Interviewer: The target is the late competence development protein ComFB, from Cyanophyceae.

Target sequence: MSASLDSRAKIHVNIMELLVQEEIEKQLKLYPKNLKNYINKVEVATYALNRLPPLYASSAMGKEYQKRTGKKQYQSQINLAVRRALAAIERDPIKQSVPIVLDSSTEYELAKVALNKLEEFLQIQGIIANYQKLSWNNLNRILYPLIIKAKQQQKKRENVEFEALTYGSKKLNQELSENSNSFQFWK

Starting minibinder: MSDFDEDDEFVSEEDIERRIREAAYDPEQERLARQIDALLKDLGFSPRYRYAFAIYYHREARKSQ

Predicted starting complex, target first:
């Protein structure tokens, strides 16, 4: 998709999550196969991330820069935090905590993010004003012109195909009754 | 880098189409949800966001009725 459509930053990501995940995979390679099955990577990452500073980025270039720079600056801290997390989880391999379950509330947050991203796109395209909010209540009204435009493009394509199919059978009839002006499908 | 992209690719196009069909409460709702999803796809939204959107679009539309 076009990168130019989304040039303004609307979200941020914590690059430390990426670096921690890489380090967890690296350190787990050193673990025996049967011990790996008892290790919950989510719990390990949670433990480590709570003991590390965040590294936020809001652009693709910022993400790559922070990943490279953060690795150089924080690799020893990341290594230690992950080792401590693995040790802590290993000491209690049957953790009694209730896991956070992906449910409707989690998916609702993803849906809200999608709605906000769509709002941003519509503002950048000038379809809505920068002060207008996109909501579930007004979504259909705001998107209706775009849907109609898409239908018109589909109907235009179908009409071209219909005229191609029917042109052969109607060609003789039109040649008998009209001059070339009404026969302007060349354009 | 690809680790997080693979999470986005966990949701298939079939998963999204099925969810739209199952979530719709009438044929007009289904058609509209499908058209919105096509728009989101053209805009470059990942399958995970599109799937979540499909779930909550019809839920919130139902509340508005």
């Amino acid at each position: 998709m076009s990168a130019s459509l989304d040039s303004r930053a609307k979200i941020h990501v914590n690059i430390m999550e990426l670096l921690v995940q890489e380090e967890i995979e690296k350190q787990l390679k050193l673990y025996p196969k049967n011990l790996k099955n008892y290790i919950n990577k989510v719990e390990v990452a949670t433990y480590a991330l709570n003991r590390l500073p965040p590294l936020y980025a809001s652009s693709a270039m910022g993400k790559e820069y922070q990943k490279r720079t953060g690795k150089k600056q924080y690799q020893s801290q990341i290594n230690l935090a992950v080792r401590r997390a693995l040790a802590a989880i290993e000491r209690d391999p049957i953790k009694q905590s209730v896991p956070i379950v992906l449910d409707s509330s989690t998916e609702y947050e993803l849906a809200k993010v999608a709605l906000n991203k769509l709002e941003e796109f519509l503002q950048i395209q000038g379809i809505i004003a920068n002060y207008q909010k996109l909501s579930w209540n007004n979504l259909n009204r705001i998107l209706y012109p775009l849907i109609i435009k898409a239908k018109q493009q589909q109907k235009k394509r179908e009409n071209v195909e219909f005229e191609a199919l029917t042109y052969g059978s109607k060609k003789l009839n039109q040649e008998l009754s009209e001059n070339s002006n009404s026969f302007q499908f060349w354009k | 880098m690809s680790d997080f992209d693979e999470d986005d690719e966990f949701v298939s196009e079939e998963d999204i189409e099925r969810r739209i069909r199952e979530a719709a409460y009438d044929p007009e709702q289904e058609r509209l949800a499908r058209q919105i999803d096509a728009l989101l796809k053209d805009l470059g939204f990942s399958p995970r966001y599109r799937y979540a959107f499909a779930i909550y679009y019809h839920r919130e539309a139902r509340k508005s009725q």

Designer: All structures and binding effects discussed here are computed, and none has been measured.

Interviewer: What does methionine in place of Leu32 do, in the binder's second helix?

Designer: It is predicted to stabilize the complex. Leucine only grazes the target's Asn140 and Ile147, whereas methionine rests against both and reaches Leu143 and Tyr144, probably helped by its longer, flexible chain. The binder shifts and its Ser64 loses a hydrogen bond to the target's Asn137, but this variant becomes the parent sequence.

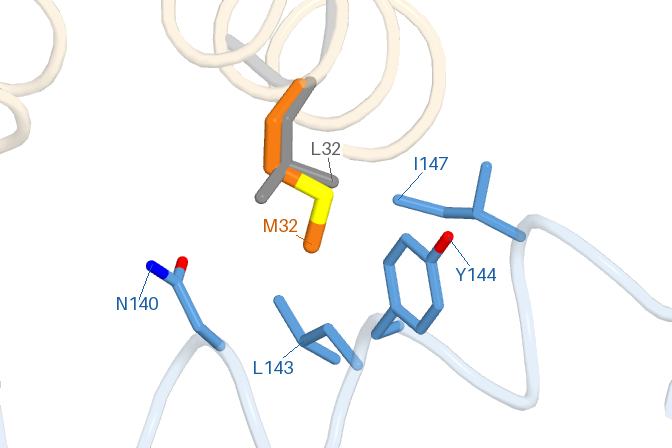
Methionine (orange) in place of Leu32 (gray), with the target's Asn140, Leu143, Tyr144 and Ile147 (blue). Throughout, dashed lines are the polar contacts of just the one model drawn; the text goes by what most predictions agree on, which may be fewer bonds.

Interviewer: And tyrosine in place of Glu60, in the third helix?

Designer: Predicted binding is about unchanged. Either side chain lies against the target's Trp136, so the ring finds no new partner. Glu60 stays.

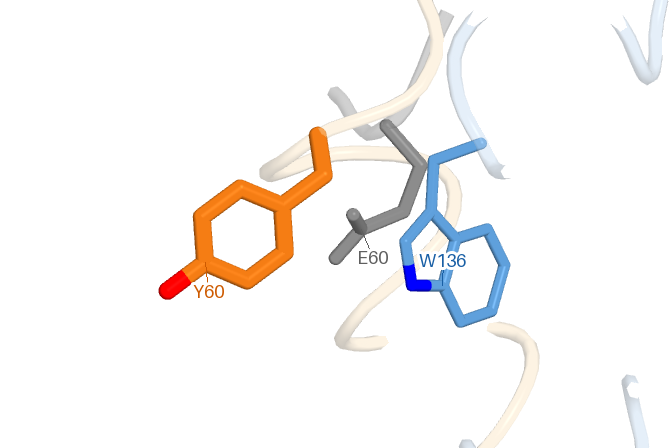
Tyrosine in place of Glu60, beside the target's Trp136.

Interviewer: Suppose tryptophan goes in place of Met32, and glutamine in place of Tyr49 in the third helix?

Designer: The modelled interface deteriorates. Tryptophan keeps the target's Asn140 and Tyr144 but loses Leu143 and Ile147. Glutamine only brushes the target's Leu110, Val113 and Ala114, a nonpolar patch that tyrosine covers. Either loss could be responsible, and neither edit is kept.

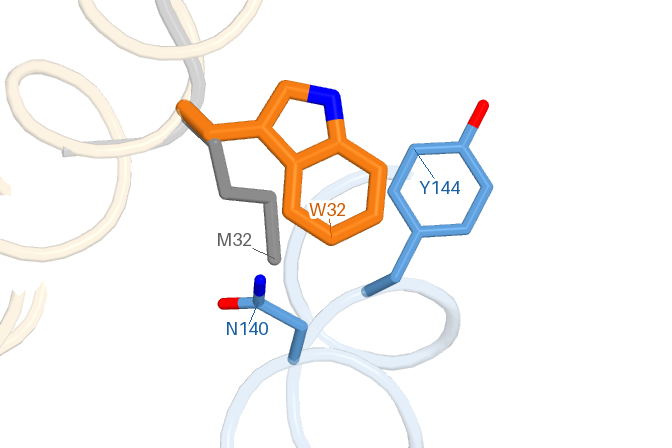
Tryptophan in place of Met32, with the target's Asn140 and Tyr144.

Interviewer: What about aspartate in place of the binder's Tyr57?

Designer: This variant is predicted to bind far more weakly and is dropped. Tyrosine, on the third helix, sits against the target's Leu139 and Asn140 and hydrogen-bonds to the latter. With aspartate the binder cannot be placed reliably; presumably a short, charged group replaces neither the ring's surface nor its reach.

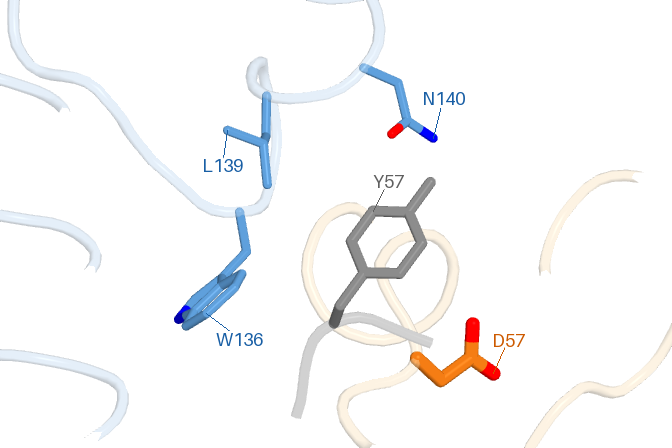
Aspartate in place of Tyr57, overlaid on the earlier pose with the target's Trp136, Leu139 and Asn140.

Interviewer: How about isoleucine in place of Leu43, in the second helix, with proline in place of Phe45 in the following loop?

Designer: The pair is computed to be roughly neutral. Isoleucine keeps the target's Phe121 and gains Leu118, but loses Trp186, including a backbone hydrogen bond. Proline retains the target's Lys117 while giving up Ala114 and Leu118. The binder's Leu39 and Leu40 move onto Leu118 and Ala114 respectively, which may compensate. The parent sequence stands.

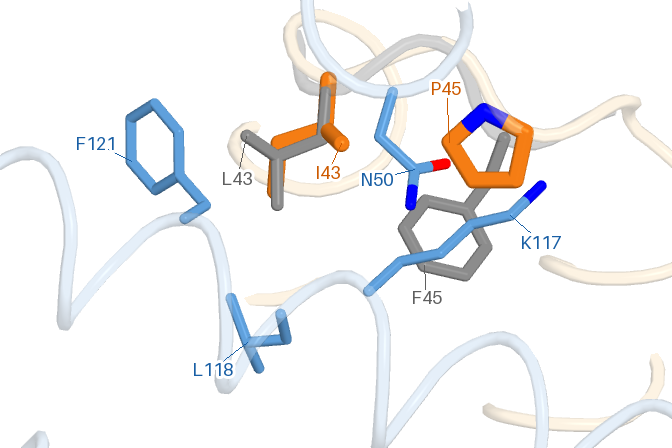
Isoleucine in place of Leu43 and proline in place of Phe45, near the target's Lys117, Leu118 and Phe121.

Interviewer: And tyrosine in place of the binder's Met32?

Designer: It is predicted to destabilize the complex severely, so methionine stays. No dependable pose emerges to compare with methionine's fit along the target's Asn140, Leu143, Tyr144 and Ile147. Together with the tryptophan variant, this suggests that rigid rings suit the site poorly.

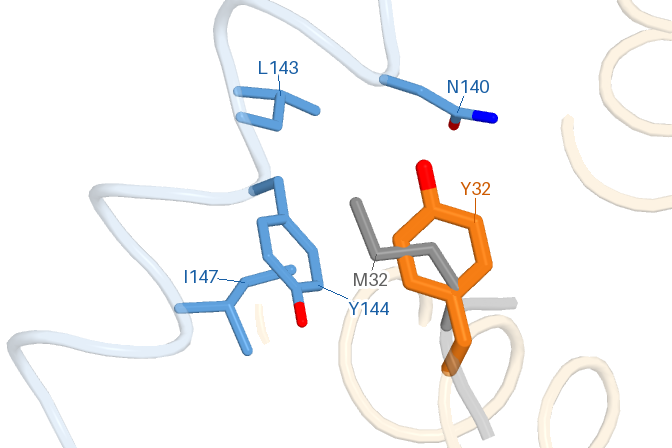
Tyrosine in place of Met32, overlaid on the earlier pose with the target's Asn140, Leu143, Tyr144 and Ile147.

Interviewer: What happens with aspartate in place of Gln35, in the second helix?

Designer: The modelled interface improves. Glutamine lies against the target's Ile147 and Lys151; aspartate keeps Ile147 and forms a salt bridge with Lys151. That charge pairing is the likely benefit, though the binder's Leu39 also settles onto the target's Leu143. Asp35 joins the parent sequence.

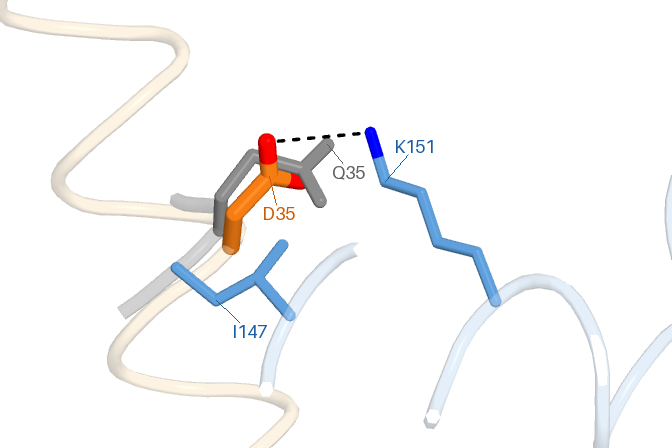
Aspartate in place of Gln35, with the target's Ile147 and Lys151.

Interviewer: And leucine in place of Ile55 with arginine in place of Ser64, both in the third helix?

Designer: Together they are computed to be favorable, and both carry forward. Their own contacts explain little: leucine skims the target's Glu107 just as isoleucine does, and arginine grazes the target's Asn137, where serine has no lasting partner. The shifted pose lets the binder's Arg19 form a salt bridge with Glu107, but neither edit can be credited alone.

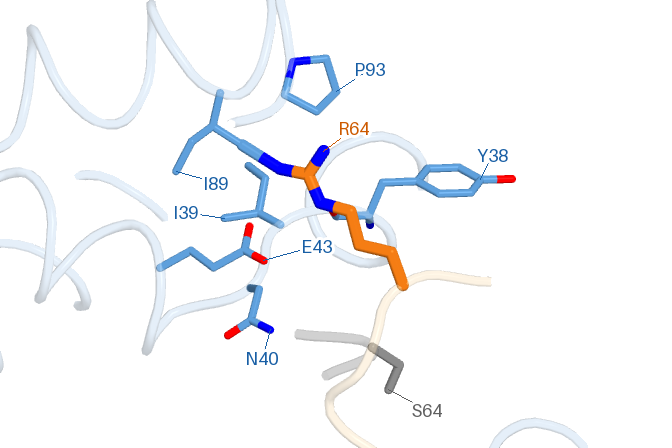
Arginine in place of Ser64, with target residues including Tyr38, Ile39, Asn40 and Glu43.

Interviewer: What if leucine returns in place of the binder's Met32?

Designer: The predicted stability hardly moves, and methionine stays. Leucine keeps the target's Asn140 but loses Tyr144 and Ile147, so the contacts don't explain the tie. Methionine's earlier advantage may depend on the surrounding sequence.

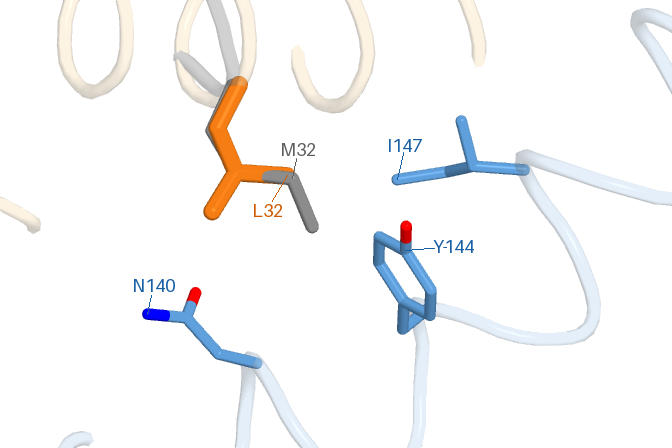
Leucine in place of Met32, with the target's Asn140, Tyr144 and Ile147.

Interviewer: What about valine in place of Phe53, in the third helix?

Designer: That is computed to be unfavorable. Phenylalanine spans the target's Leu115, Trp136 and Leu139, while valine reaches only Trp136, probably leaving this hydrophobic pocket underfilled. The binder's Tyr57 also slips off Leu139, and its Arg19 loses the salt bridge. Phe53 is retained.

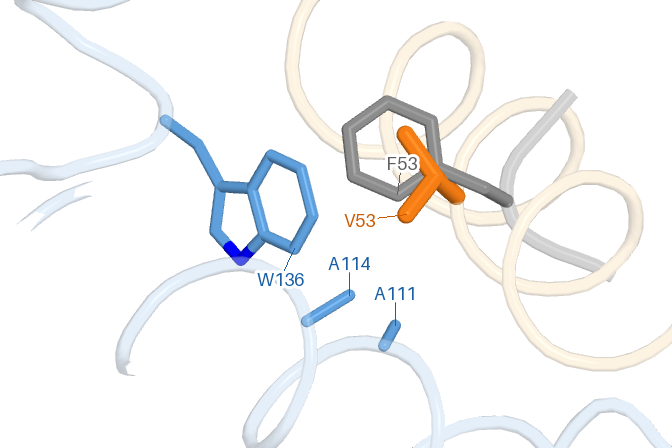
Valine in place of Phe53, with the target's Ala111, Ala114 and Trp136.

Interviewer: And leucine in place of the binder's Arg64?

Designer: The modelled interface is about as good as before. Arginine's light touch on the target's Asn137 disappears, apparently at little cost. The parent sequence keeps arginine.

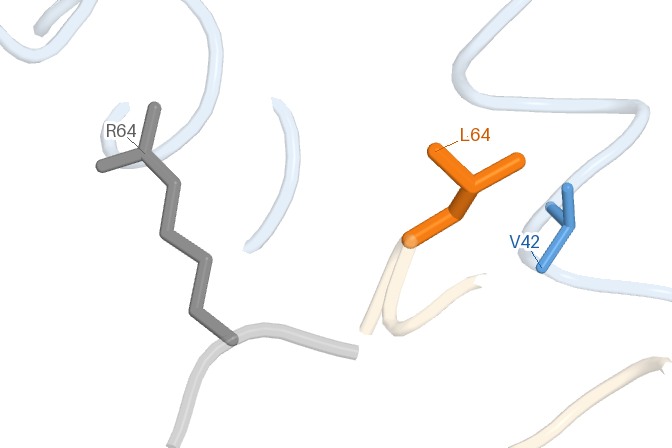
Leucine in place of Arg64, with the target's Val42.

Interviewer: Nearby on the binder, glutamine in place of Arg62?

Designer: No real change in binding is predicted, and the edit is left out. Neither side chain engages the target consistently, although the binder's Met32 regains the target's Leu143 as the pose shifts.

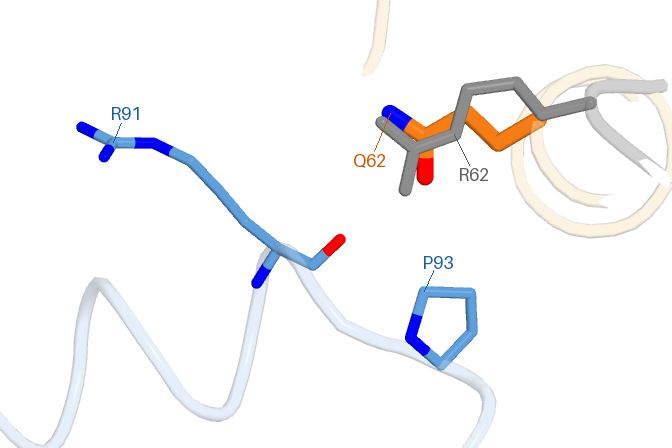
Glutamine in place of Arg62, with the target's Arg91 and Pro93.

Interviewer: What does lysine in place of Arg19 do, in the first helix?

Designer: It is computed to be about neutral. Lysine keeps the positive charge but loses the salt bridge to the target's Glu107, which suggests that the bridge contributes little. Arg19 stays.

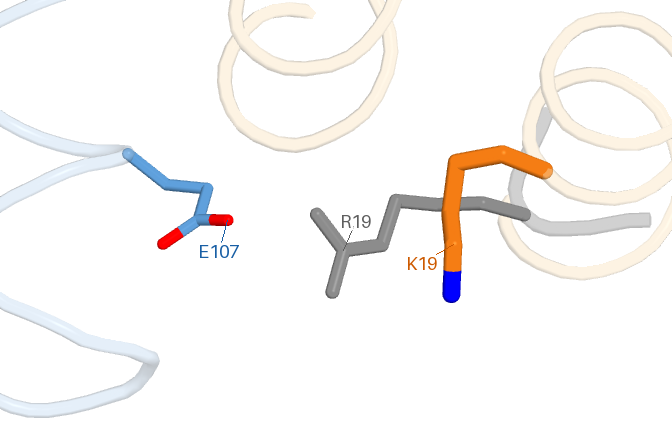
Lysine in place of Arg19, with the target's Glu107.

Interviewer: And isoleucine in place of Leu55, with methionine in place of Arg59, both on the binder?

Designer: The complex is predicted to be about as stable, so neither is adopted. Position 55 skims the target's Glu107 either way, and position 59 has no regular partner. The binder's Arg19 and Ala52 both lose Glu107 without evident penalty.

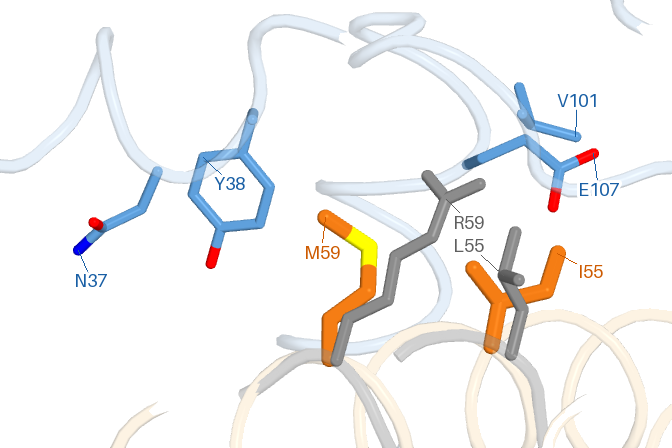
Methionine in place of Arg59 and isoleucine in place of Leu55, with the target's Asn37, Tyr38, Val101 and Glu107.

Interviewer: How about glutamine in place of Arg19, with glutamate in place of Tyr56 in the third helix?

Designer: This variant is predicted to bind more tightly and becomes the parent sequence. Glutamine gives up the salt bridge to the target's Glu107. Glutamate also loses Glu107 but keeps tyrosine's other target partners, Tyr108, Ala111 and Trp136, while the binder's Leu55 closes onto Glu107. These contacts don't clearly account for the gain, and it cannot be assigned to either edit.

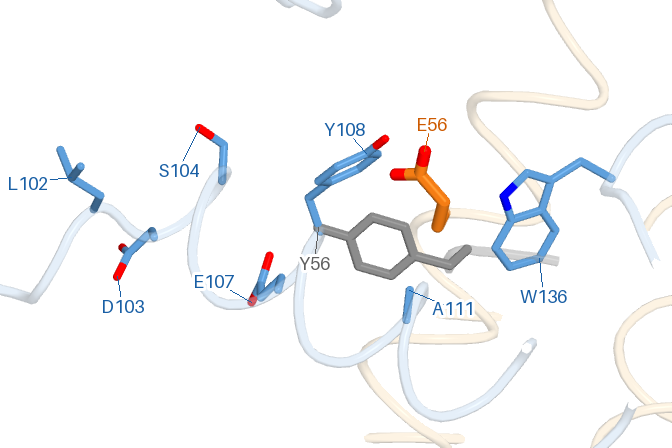
Glutamate in place of Tyr56, with target residues including Glu107, Tyr108, Ala111 and Trp136.

Interviewer: And leucine in place of Asp3, in the binder's opening loop?

Designer: The computed effect is negligible. Neither residue holds on to the target, though the binder's Leu43 picks up the target's Trp186 as the pose shifts. Asp3 stays.

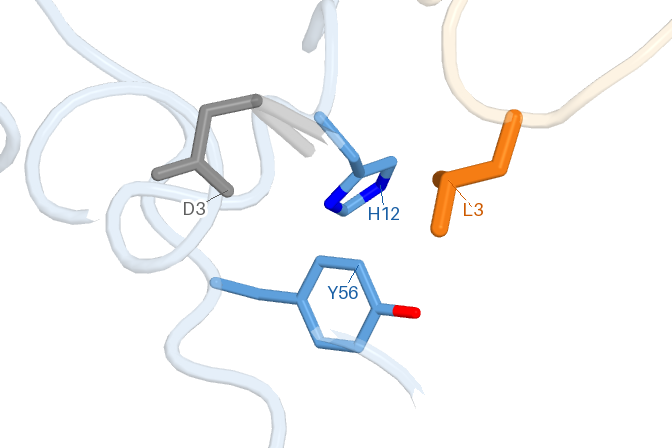
Leucine in place of Asp3, with the target's His12 and Tyr56.

Interviewer: Which design comes out best overall?

Designer: The one that adds Gln19, Met32, Asp35, Leu55, Glu56 and Arg64 to the starting binder. It is predicted to bind far more tightly than the start, with a confidently modelled interface.

Final sequence: MSDFDEDDEFVSEEDIERQIREAAYDPEQERMARDIDALLKDLGFSPRYRYAFALEYHREARKRQ

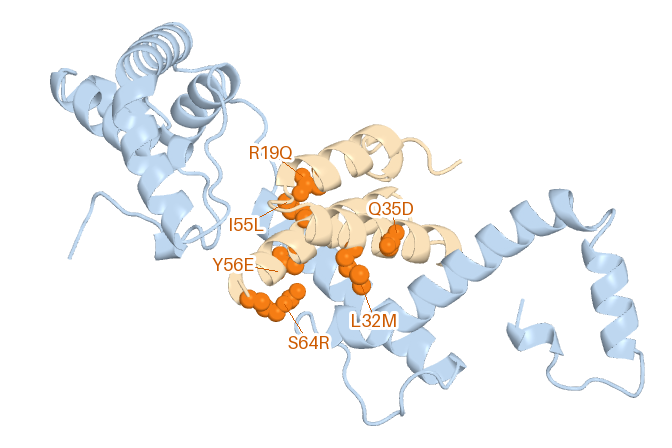
The final complex, with the target pale blue, the binder pale orange and the side chains that differ from the start as orange spheres.

Interviewer: So what does this target want from a binder?

Designer: The predictions favor a largely hydrophobic face built from the second and third helices. Its clearest anchors are aromatic: the binder's Phe53 in the pocket around the target's Leu115, Trp136 and Leu139, and its Tyr57 hydrogen-bonded to the target's Asn140. The binder's Tyr49 covers the target's Leu110, Val113 and Ala114, although its contribution is not isolated. The binder's Ile36, Leu39, Leu40, Leu43 and Phe45 extend the nonpolar surface, with some latitude at the last two.

At the edge, the predictions favor methionine or leucine at binder position 32 and aspartate at 35, facing the target's Lys151. Glutamate fits at 56, at least alongside Gln19, and a salt bridge to the target's Glu107 appears dispensable. Binder positions 3, 60, 62 and 64 tolerate the substitutions tried. What the predictions disfavor is a bulky ring at 32, a small side chain at 53, or a short, charged one at 57.